# Design review: an antibody Fv against ATP synthase epsilon chain

The target was the ATP synthase epsilon chain of Mycobacterium tuberculosis.

Target sequence: AELNVEIVAVDRNIWSGTAKFLFTRTTVGEIGILPRHIPLVAQLVDDAMVRVEREGEKDLRIAVDGGFLSVTEEGVSILAESAEFESEIDEAAAKQDSESDDPRIAARGRARLRAVGAID

Starting Fv, numbered sequentially along each chain: VH: QVQLQESGPGLVKPSQTLSLTCSFSGFSSFSLLLGFGWIRQPSGKGLEWLAYILHFDLTIYNPSLKSRLTISKDTSKNQVSLKITSVTAADTAVYFCARPKLITANYWGQGTLVTVSS VL: DIQMTQSTSSLSASVGDRVTITCRASQRISIFLAWYQQKPGKAVKLLIYYASNLHSGVPSRFSGSGSGTDYTLTISSLQQEDFATYFCQQTDRTPWTFGQGTKLEIK

Modelled complex:
């Protein structure tokens, strides 16, 4: 069985494909989505990382800013203000951001560090 | 069973504000948290996306029109509305209410013609 | 803005024909392309999303393909109810622009 996944920023489409599993953190807890998961809508934490596990491929790890999760019969969707793949992330810049006095910049930094595996 | 029905003024004079309402029915309570929006078709031309209001009332507007557009949703009345200020003849079009998943419009209304004319 | 071009504005065909409608983007849009069907007096219908995914309830005679800038919608055996206008839409970035449409008429 496969899970249909779409990840969309407010101004552009980020990624669409199929997966075995999607994992992220919401404001009410961590959640894992398998195919045929029950319907829900949830807000992601402000420093969220989305992990997409695919058959026979490396996991996708995506830093998201200001995101929402929706699950329907057709699959799972992520809507975010911005999103960056692990491969697009400058880890040194993310570490610097994570130490910012601005909470929004710090949260974005942490999300990016999670995506590259530098923090949990 | 899912229905979207546009209602509009038919005729609007230049420089006035065009107000459109879409009534929706047949959607589950969960489905009402998802998105609605507006797309128009000027006479003899293609389709033009105007605005979406998505879950948690996140609004996204066509950048070329953003200063003139306001979209809103009232789930207690099962309605979504669009206002376009300072209309000109270029705003003459059939206006469609739409139901996007996120971007693609999975359901459309039948459309309502609005003519901008003196 | 990404411009979507459907170079053929009108196409004539007979029931049973295989029909191909094309759409070109002014820059690369990956797989982020949708196809819609419009008939007079009826609601527009989504046919294809993400270039090749068939929307629920759409007959299997419809298919989509393409990548980069060039995309096609194919109807493998045209039926009477398929005479309509077809629009592509890029779904890569705002504004979500449409092609001008291709009208499929009975020969």
């Amino acid at each position: 069985a496969e899970l249909n996944v779409e990840i969309v920023a407010v101004d552009r489409n980020i990624w669409s494909g199929t997966a075995k599993f999607l994992f992220t953190r919401t404001t009410v807890g961590e959640i894992g989505i398998l195919p045929r998961h029950i319907p829900l809508v949830a807000q992601l934490v402000d420093d969220a990382m989305v992990r997409v596990e695919r058959e026979g491929e490396k996991d996708l790890r995506i830093a998201v800013d200001g995101g929402f999760l929706s699950v329907t019969e057709e699959g799972v969707s992520i809507l975010a203000e911005s999103a960056e793949f692990e491969s697009e992330i400058d880890e040194a810049a993310a570490k610097q951001d994570s130490e910012s006095d601005d909470p929004r910049i710090a949260a974005r930094g942490r999300a990016r560090l999670r995506a590259v595996g530098a923090i949990d | 069973q899912v229905q979207l029905q546009e209602s509009g003024p038919g005729l609007v004079k230049p420089s006035q504000t065009l107000s459109l309402t879409c009534s929706f029915s047949g959607f589950s309570s969960f489905s009402l948290l998802l998105g609605f929006g507006w797309i128009r078709q000027p006479s003899g031309k293609g389709l033009e996306w105007l605005a979406y209001i998505l879950h948690f009332d996140l609004t996204i507007y066509n950048p070329s029109l953003k200063s003139r557009l306001t979209i809103s949703k009232d789930t207690s009345k099962n309605q979504v509305s669009l206002k376009i200020t300072s209309v000109t003849a270029a705003d003459t079009a059939v206006y469609f209410c739409a139901r996007p998943k996120l971007i693609t419009a999975n359901y459309w209304g039948q459309g309502t013609l609005v003519t901008v004319s003196s | 803005d990404i411009q979507m071009t459907q170079s053929t504005s009108s196409l004539s065909a007979s029931v049973g024909d295989r029909v191909t409608i094309t759409c070109r983007a002014s820059q690369r849009i990956s797989i982020f392309l949708a196809w819609y069907q419009q008939k007079p007096g009826k609601a527009v219908k989504l046919l294809i999303y993400y270039a090749s995914n068939l929307h629920s309830g759409v007959p299997s005679r419809f298919s989509g393909s393409g990548s980069g800038t060039d995309y096609t919608l194919t109807i493998s055996s045209l039926q009477q109810e398929d005479f309509a206008t077809y629009f592509c839409q890029q779904t890569d970035r705002t504004p979500w622009t449409f092609g001008q449409g291709t009208k499929l008429e009975i020969k």

Nothing here was measured in an experiment; all structures and binding outcomes are computed predictions.

## 1. Light position 32

The substitution F to Y at light position 32 was predicted to be tolerated, with no real gain. Either ring in this CDR-L1 position rested against target N13, and the added hydroxyl found no steady hydrogen-bond partner. The starting Fv remained the working design.

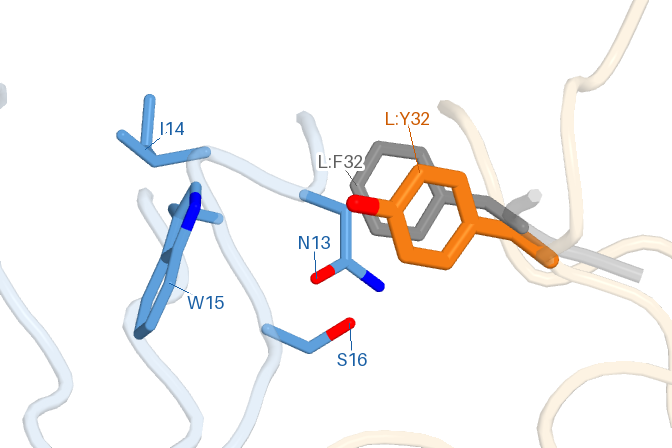
F to Y at light position 32 is shown near target N13, I14, W15 and S16, with the old side chain gray, the new one orange and target residues blue. Here and below, any dashes link polar atoms that lie close in one sampled model; the text counts only contacts that most of the models share.

## 2. Light position 32

Changing F to L at light position 32 was predicted to be severely damaging. The phenylalanine had lain against target N13, whereas the leucine variant could not be placed reliably on the target and was dropped. Since tyrosine had been accepted, the site probably suited a flat aromatic face better than a branched aliphatic group.

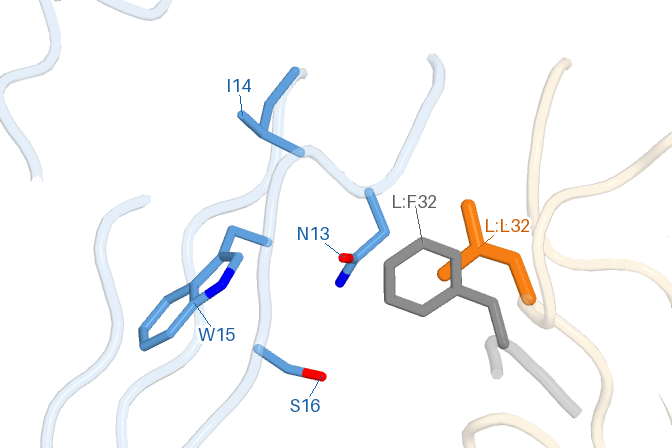
F to L at light position 32 is shown beside target N13, I14, W15 and S16.

## 3. Heavy position 56 and light position 92

Pairing F to P at heavy position 56 with D to G at light position 92 was predicted to be highly damaging. Heavy F56 had covered target V41 and F68, and light D92 had formed a backbone-to-backbone hydrogen bond with target N13. No dependable complex emerged for comparison. Losing the ring or altering either loop's flexibility could have been responsible, and neither substitution was kept.

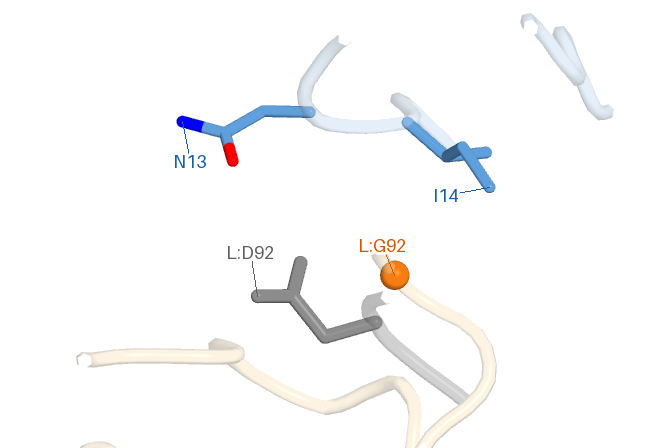
D to G at light position 92 is shown with target N13 and I14.

## 4. Heavy positions 58 and 102, light positions 91 and 92

This variant combined L to V at heavy position 58, L to W at heavy position 102, T to L at light position 91 and D to N at light position 92. It was predicted to be strongly damaging and was set aside.

Previously, heavy L58 had touched target L79, heavy L102 had sat against target E6, V8 and S77, and both light residues had hydrogen-bonded to target N13. The variant's placement was too uncertain to assign new contacts. Tryptophan may have been too bulky against the target's strands, but its effect was not isolated.

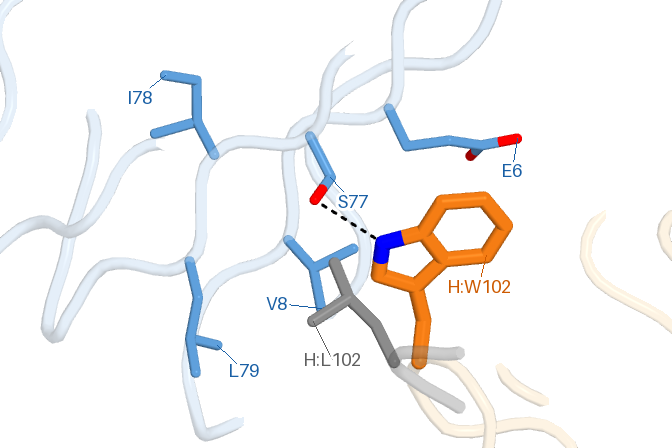
L to W at heavy position 102 is shown among target E6, V8, S77, I78 and L79.

## 5. Heavy position 54 and light position 32

Together, L to F at heavy position 54 and F to Y at light position 32 were predicted to be highly advantageous, and both entered the working design.

In CDR-H2, heavy L54 had reached only target L79, while F54 spanned target F68 and L79. Light Y32 stayed against target N13. Heavy L34 also met target F68 and heavy I60 met target L79, although heavy H55 lost L79. Because the tyrosine alone had changed little, the gain probably depended on heavy F54, by itself or with light Y32. Its larger ring plausibly covered this hydrophobic strand surface more fully.

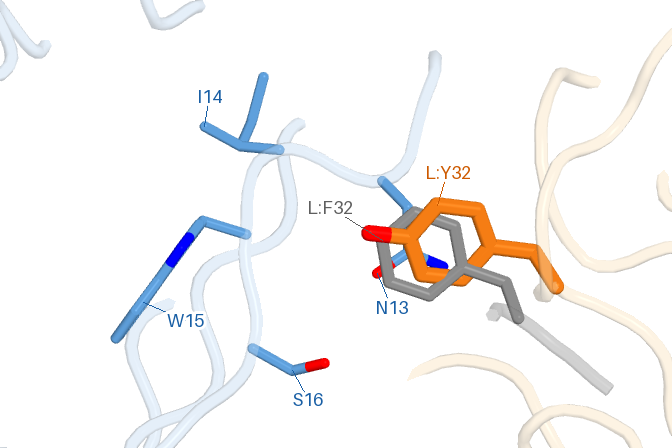
F to Y at light position 32 is shown alongside target N13, I14, W15 and S16.

## 6. Heavy position 101 and light position 92

K to R at heavy position 101, made with D to Y at light position 92, was predicted to be neutral. Heavy K101 had formed a salt bridge with target E6, and R101 bridged both E6 and E74. Light Y92 preserved the backbone hydrogen bond to target N13. The extra charge pairing brought no evident benefit in this combination, and the working design stood.

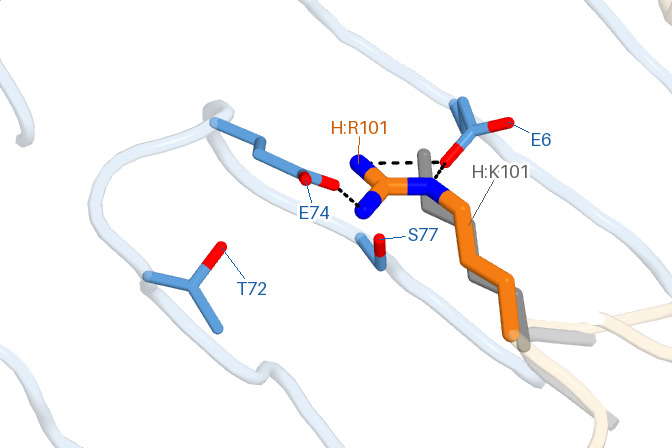
K to R at heavy position 101 is shown with target E6, T72, E74 and S77.

## 7. Light position 92

On its own, D to E at light position 92 was predicted to be tolerated without improving the design. Both residues bonded to target N13 through the main chain, which probably explained why side-chain length mattered little. The aspartate was retained.

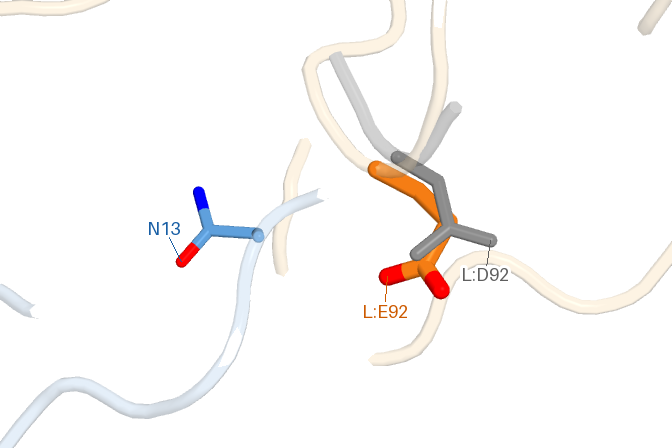
D to E at light position 92 is shown next to target N13.

## 8. Heavy positions 60, 101 and 103, light position 53

The substitutions were I to A at heavy position 60, K to R at heavy position 101, I to L at heavy position 103 and N to R at light position 53. The set was predicted to be slightly advantageous, and all four were carried forward.

Heavy A60 kept the contact with target V10 but no longer reached L79. Heavy R101 held the salt bridge to target E6 without the lysine's packing, and heavy L103 replaced isoleucine against target V8. Light position 53 made no lasting contact either way. Elsewhere, heavy L32 and L33 gained contacts around target V41, S70 and S77, while heavy F54 lost target F68. These mixed changes did not clearly explain the small gain.

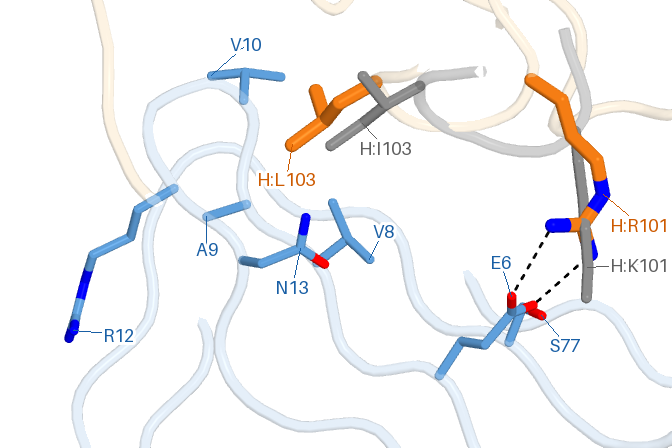
I to L at heavy position 103 and K to R at heavy position 101 are shown with target E6, V8, A9, V10, R12, N13 and S77.

## 9. Heavy positions 29, 55 and 106, light position 96

S to L at heavy position 29, H to I at heavy position 55 and N to D at heavy position 106 accompanied W to F at light position 96. The predicted effect was mildly damaging, so the working design was unchanged.

Heavy I55 touched target F68 as the histidine had, and heavy positions 29 and 106 had no steady target contact before or after. Light W96 had lain across target V10, D11 and R12, whereas the smaller F96 reached only D11. This variant alone could not assign the loss to any one substitution.

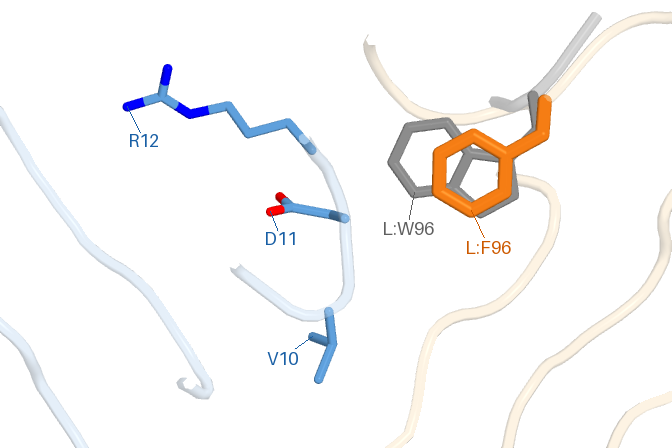
W to F at light position 96 is shown against target V10, D11 and R12.

## 10. Heavy position 102 and light position 32

A variant carrying L to S at heavy position 102 and Y to S at light position 32 was predicted to be damaging and was not kept.

Heavy L102 had packed against target E6, V8 and L79; serine instead made hydrogen bonds to E6 and, through backbone, N13. In the working design, light Y32 had contacted target N13 and S16 and hydrogen-bonded to S16, but S32 only grazed N13. The new polar contacts apparently did not repay the lost packing, though each position's share was unresolved.

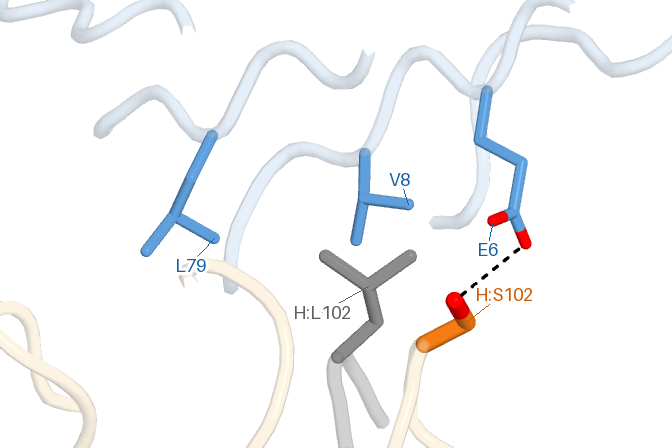
L to S at heavy position 102 is shown with target E6, V8 and L79.

## 11. Light position 94

T to S at light position 94 was predicted to make essentially no difference. Serine kept both the backbone hydrogen bond and the packing with target D11, suggesting that the threonine methyl group contributed little. The working design kept threonine.

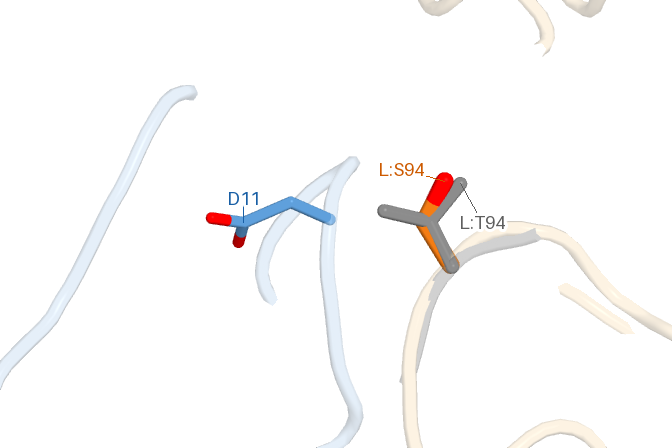
T to S at light position 94 is shown beside target D11.

## 12. Heavy positions 32 and 58

L to V at heavy position 32 and L to N at heavy position 58 were jointly predicted to be tolerated, with no net advantage.

Heavy L32 had touched target V41 and F68. Valine left V41 for a broader surface including target F68, S70 and L79, with a backbone hydrogen bond to S70. Heavy N58 stayed on target F68 and L79 but exchanged the leucine's packing against A80 and E81 for a hydrogen bond to E81. Heavy L102 also lost target V8. Gains and losses may have balanced, and neither substitution was adopted.

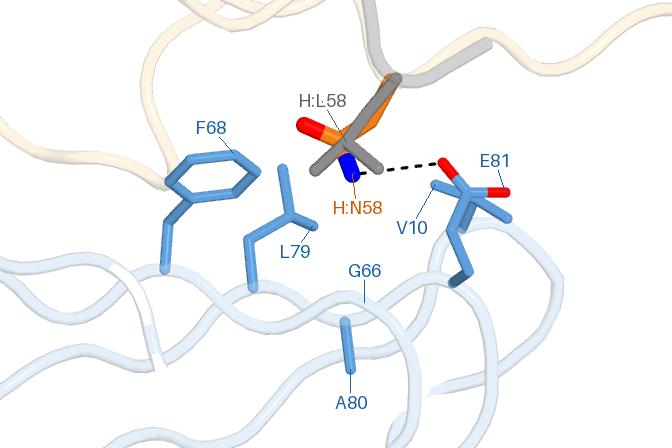
L to N at heavy position 58 is shown among target V10, G66, F68, L79, A80 and E81.

## 13. Light positions 50 and 91

Combining Y to T at light position 50 with T to L at light position 91 was predicted to be neutral. Light Y50 had packed against and hydrogen-bonded to target E6, while T50 had no stable partner. Light L91 retained the backbone hydrogen bond to target N13. The tyrosine's contacts therefore appeared dispensable in this combination, but the variant was not taken forward.

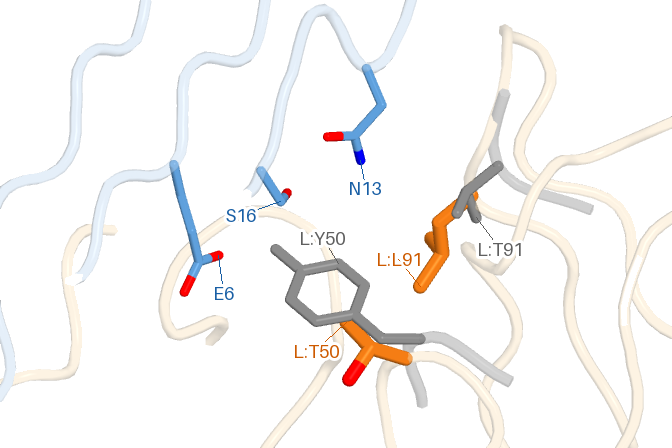
Y to T at light position 50 and T to L at light position 91 are shown with target E6, N13 and S16.

## 14. Light position 96

Made alone, W to F at light position 96 was predicted to be slightly advantageous, and it joined the working design.

The smaller ring again kept target D11 and gave up V10 and R12. This time heavy L103 picked up both, and heavy L58 also reached V10, so phenylalanine may have left room for its neighbors to settle against the target loop. The loss in variant 9 thus probably arose from its heavy substitutions or their interplay with light F96.

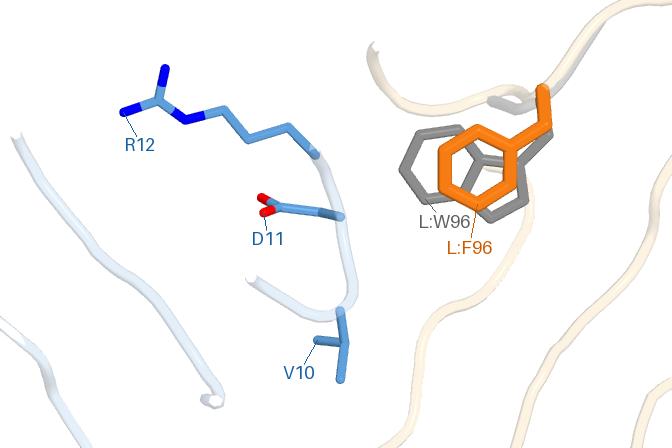
W to F at light position 96 is shown near target V10, D11 and R12.

## The resulting design and what the target favors

Variant 14 was the best overall and was predicted to be far better than the start. Its new residues were heavy F54, A60, R101 and L103, and light Y32, R53 and F96.

Final sequence: VH: QVQLQESGPGLVKPSQTLSLTCSFSGFSSFSLLLGFGWIRQPSGKGLEWLAYIFHFDLTAYNPSLKSRLTISKDTSKNQVSLKITSVTAADTAVYFCARPRLLTANYWGQGTLVTVSS VL: DIQMTQSTSSLSASVGDRVTITCRASQRISIYLAWYQQKPGKAVKLLIYYASRLHSGVPSRFSGSGSGTDYTLTISSLQQEDFATYFCQQTDRTPFTFGQGTKLEIK

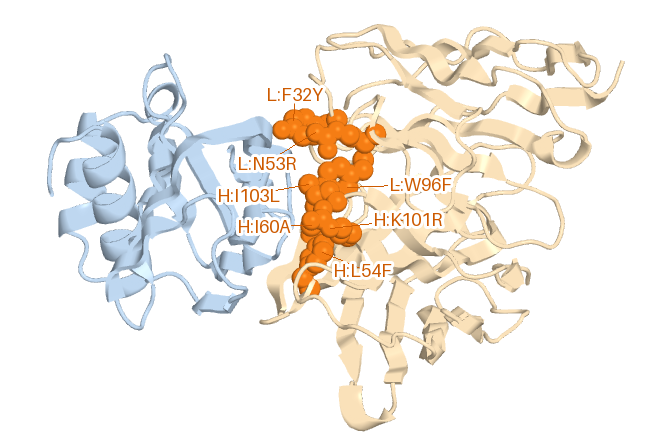
The whole final complex is shown with the target pale blue, the binder pale orange and the side chains that differ from the start as orange spheres.

The predictions favored hydrophobic coverage of target V8, V10, F68 and L79, supplied mainly by heavy L32, L33, F54, F56, L58, L102 and L103. The largest gain came with phenylalanine at heavy position 54 alongside light Y32. They also favored an aromatic ring at light position 32 against target N13 and, slightly, phenylalanine over tryptophan at light position 96. Either lysine or arginine at heavy position 101 supplied the positive charge opposite target E6.

Light positions 91, 92 and 94 held target N13 and D11 through backbone hydrogen bonds and accepted several side chains, so loop shape probably mattered more there than residue identity.

The predictions argued most directly against leucine at light position 32. Proline at heavy position 56, tryptophan or serine at heavy position 102, serine at light position 32 and glycine at light position 92 also warranted caution, although each was seen only in combination with other substitutions.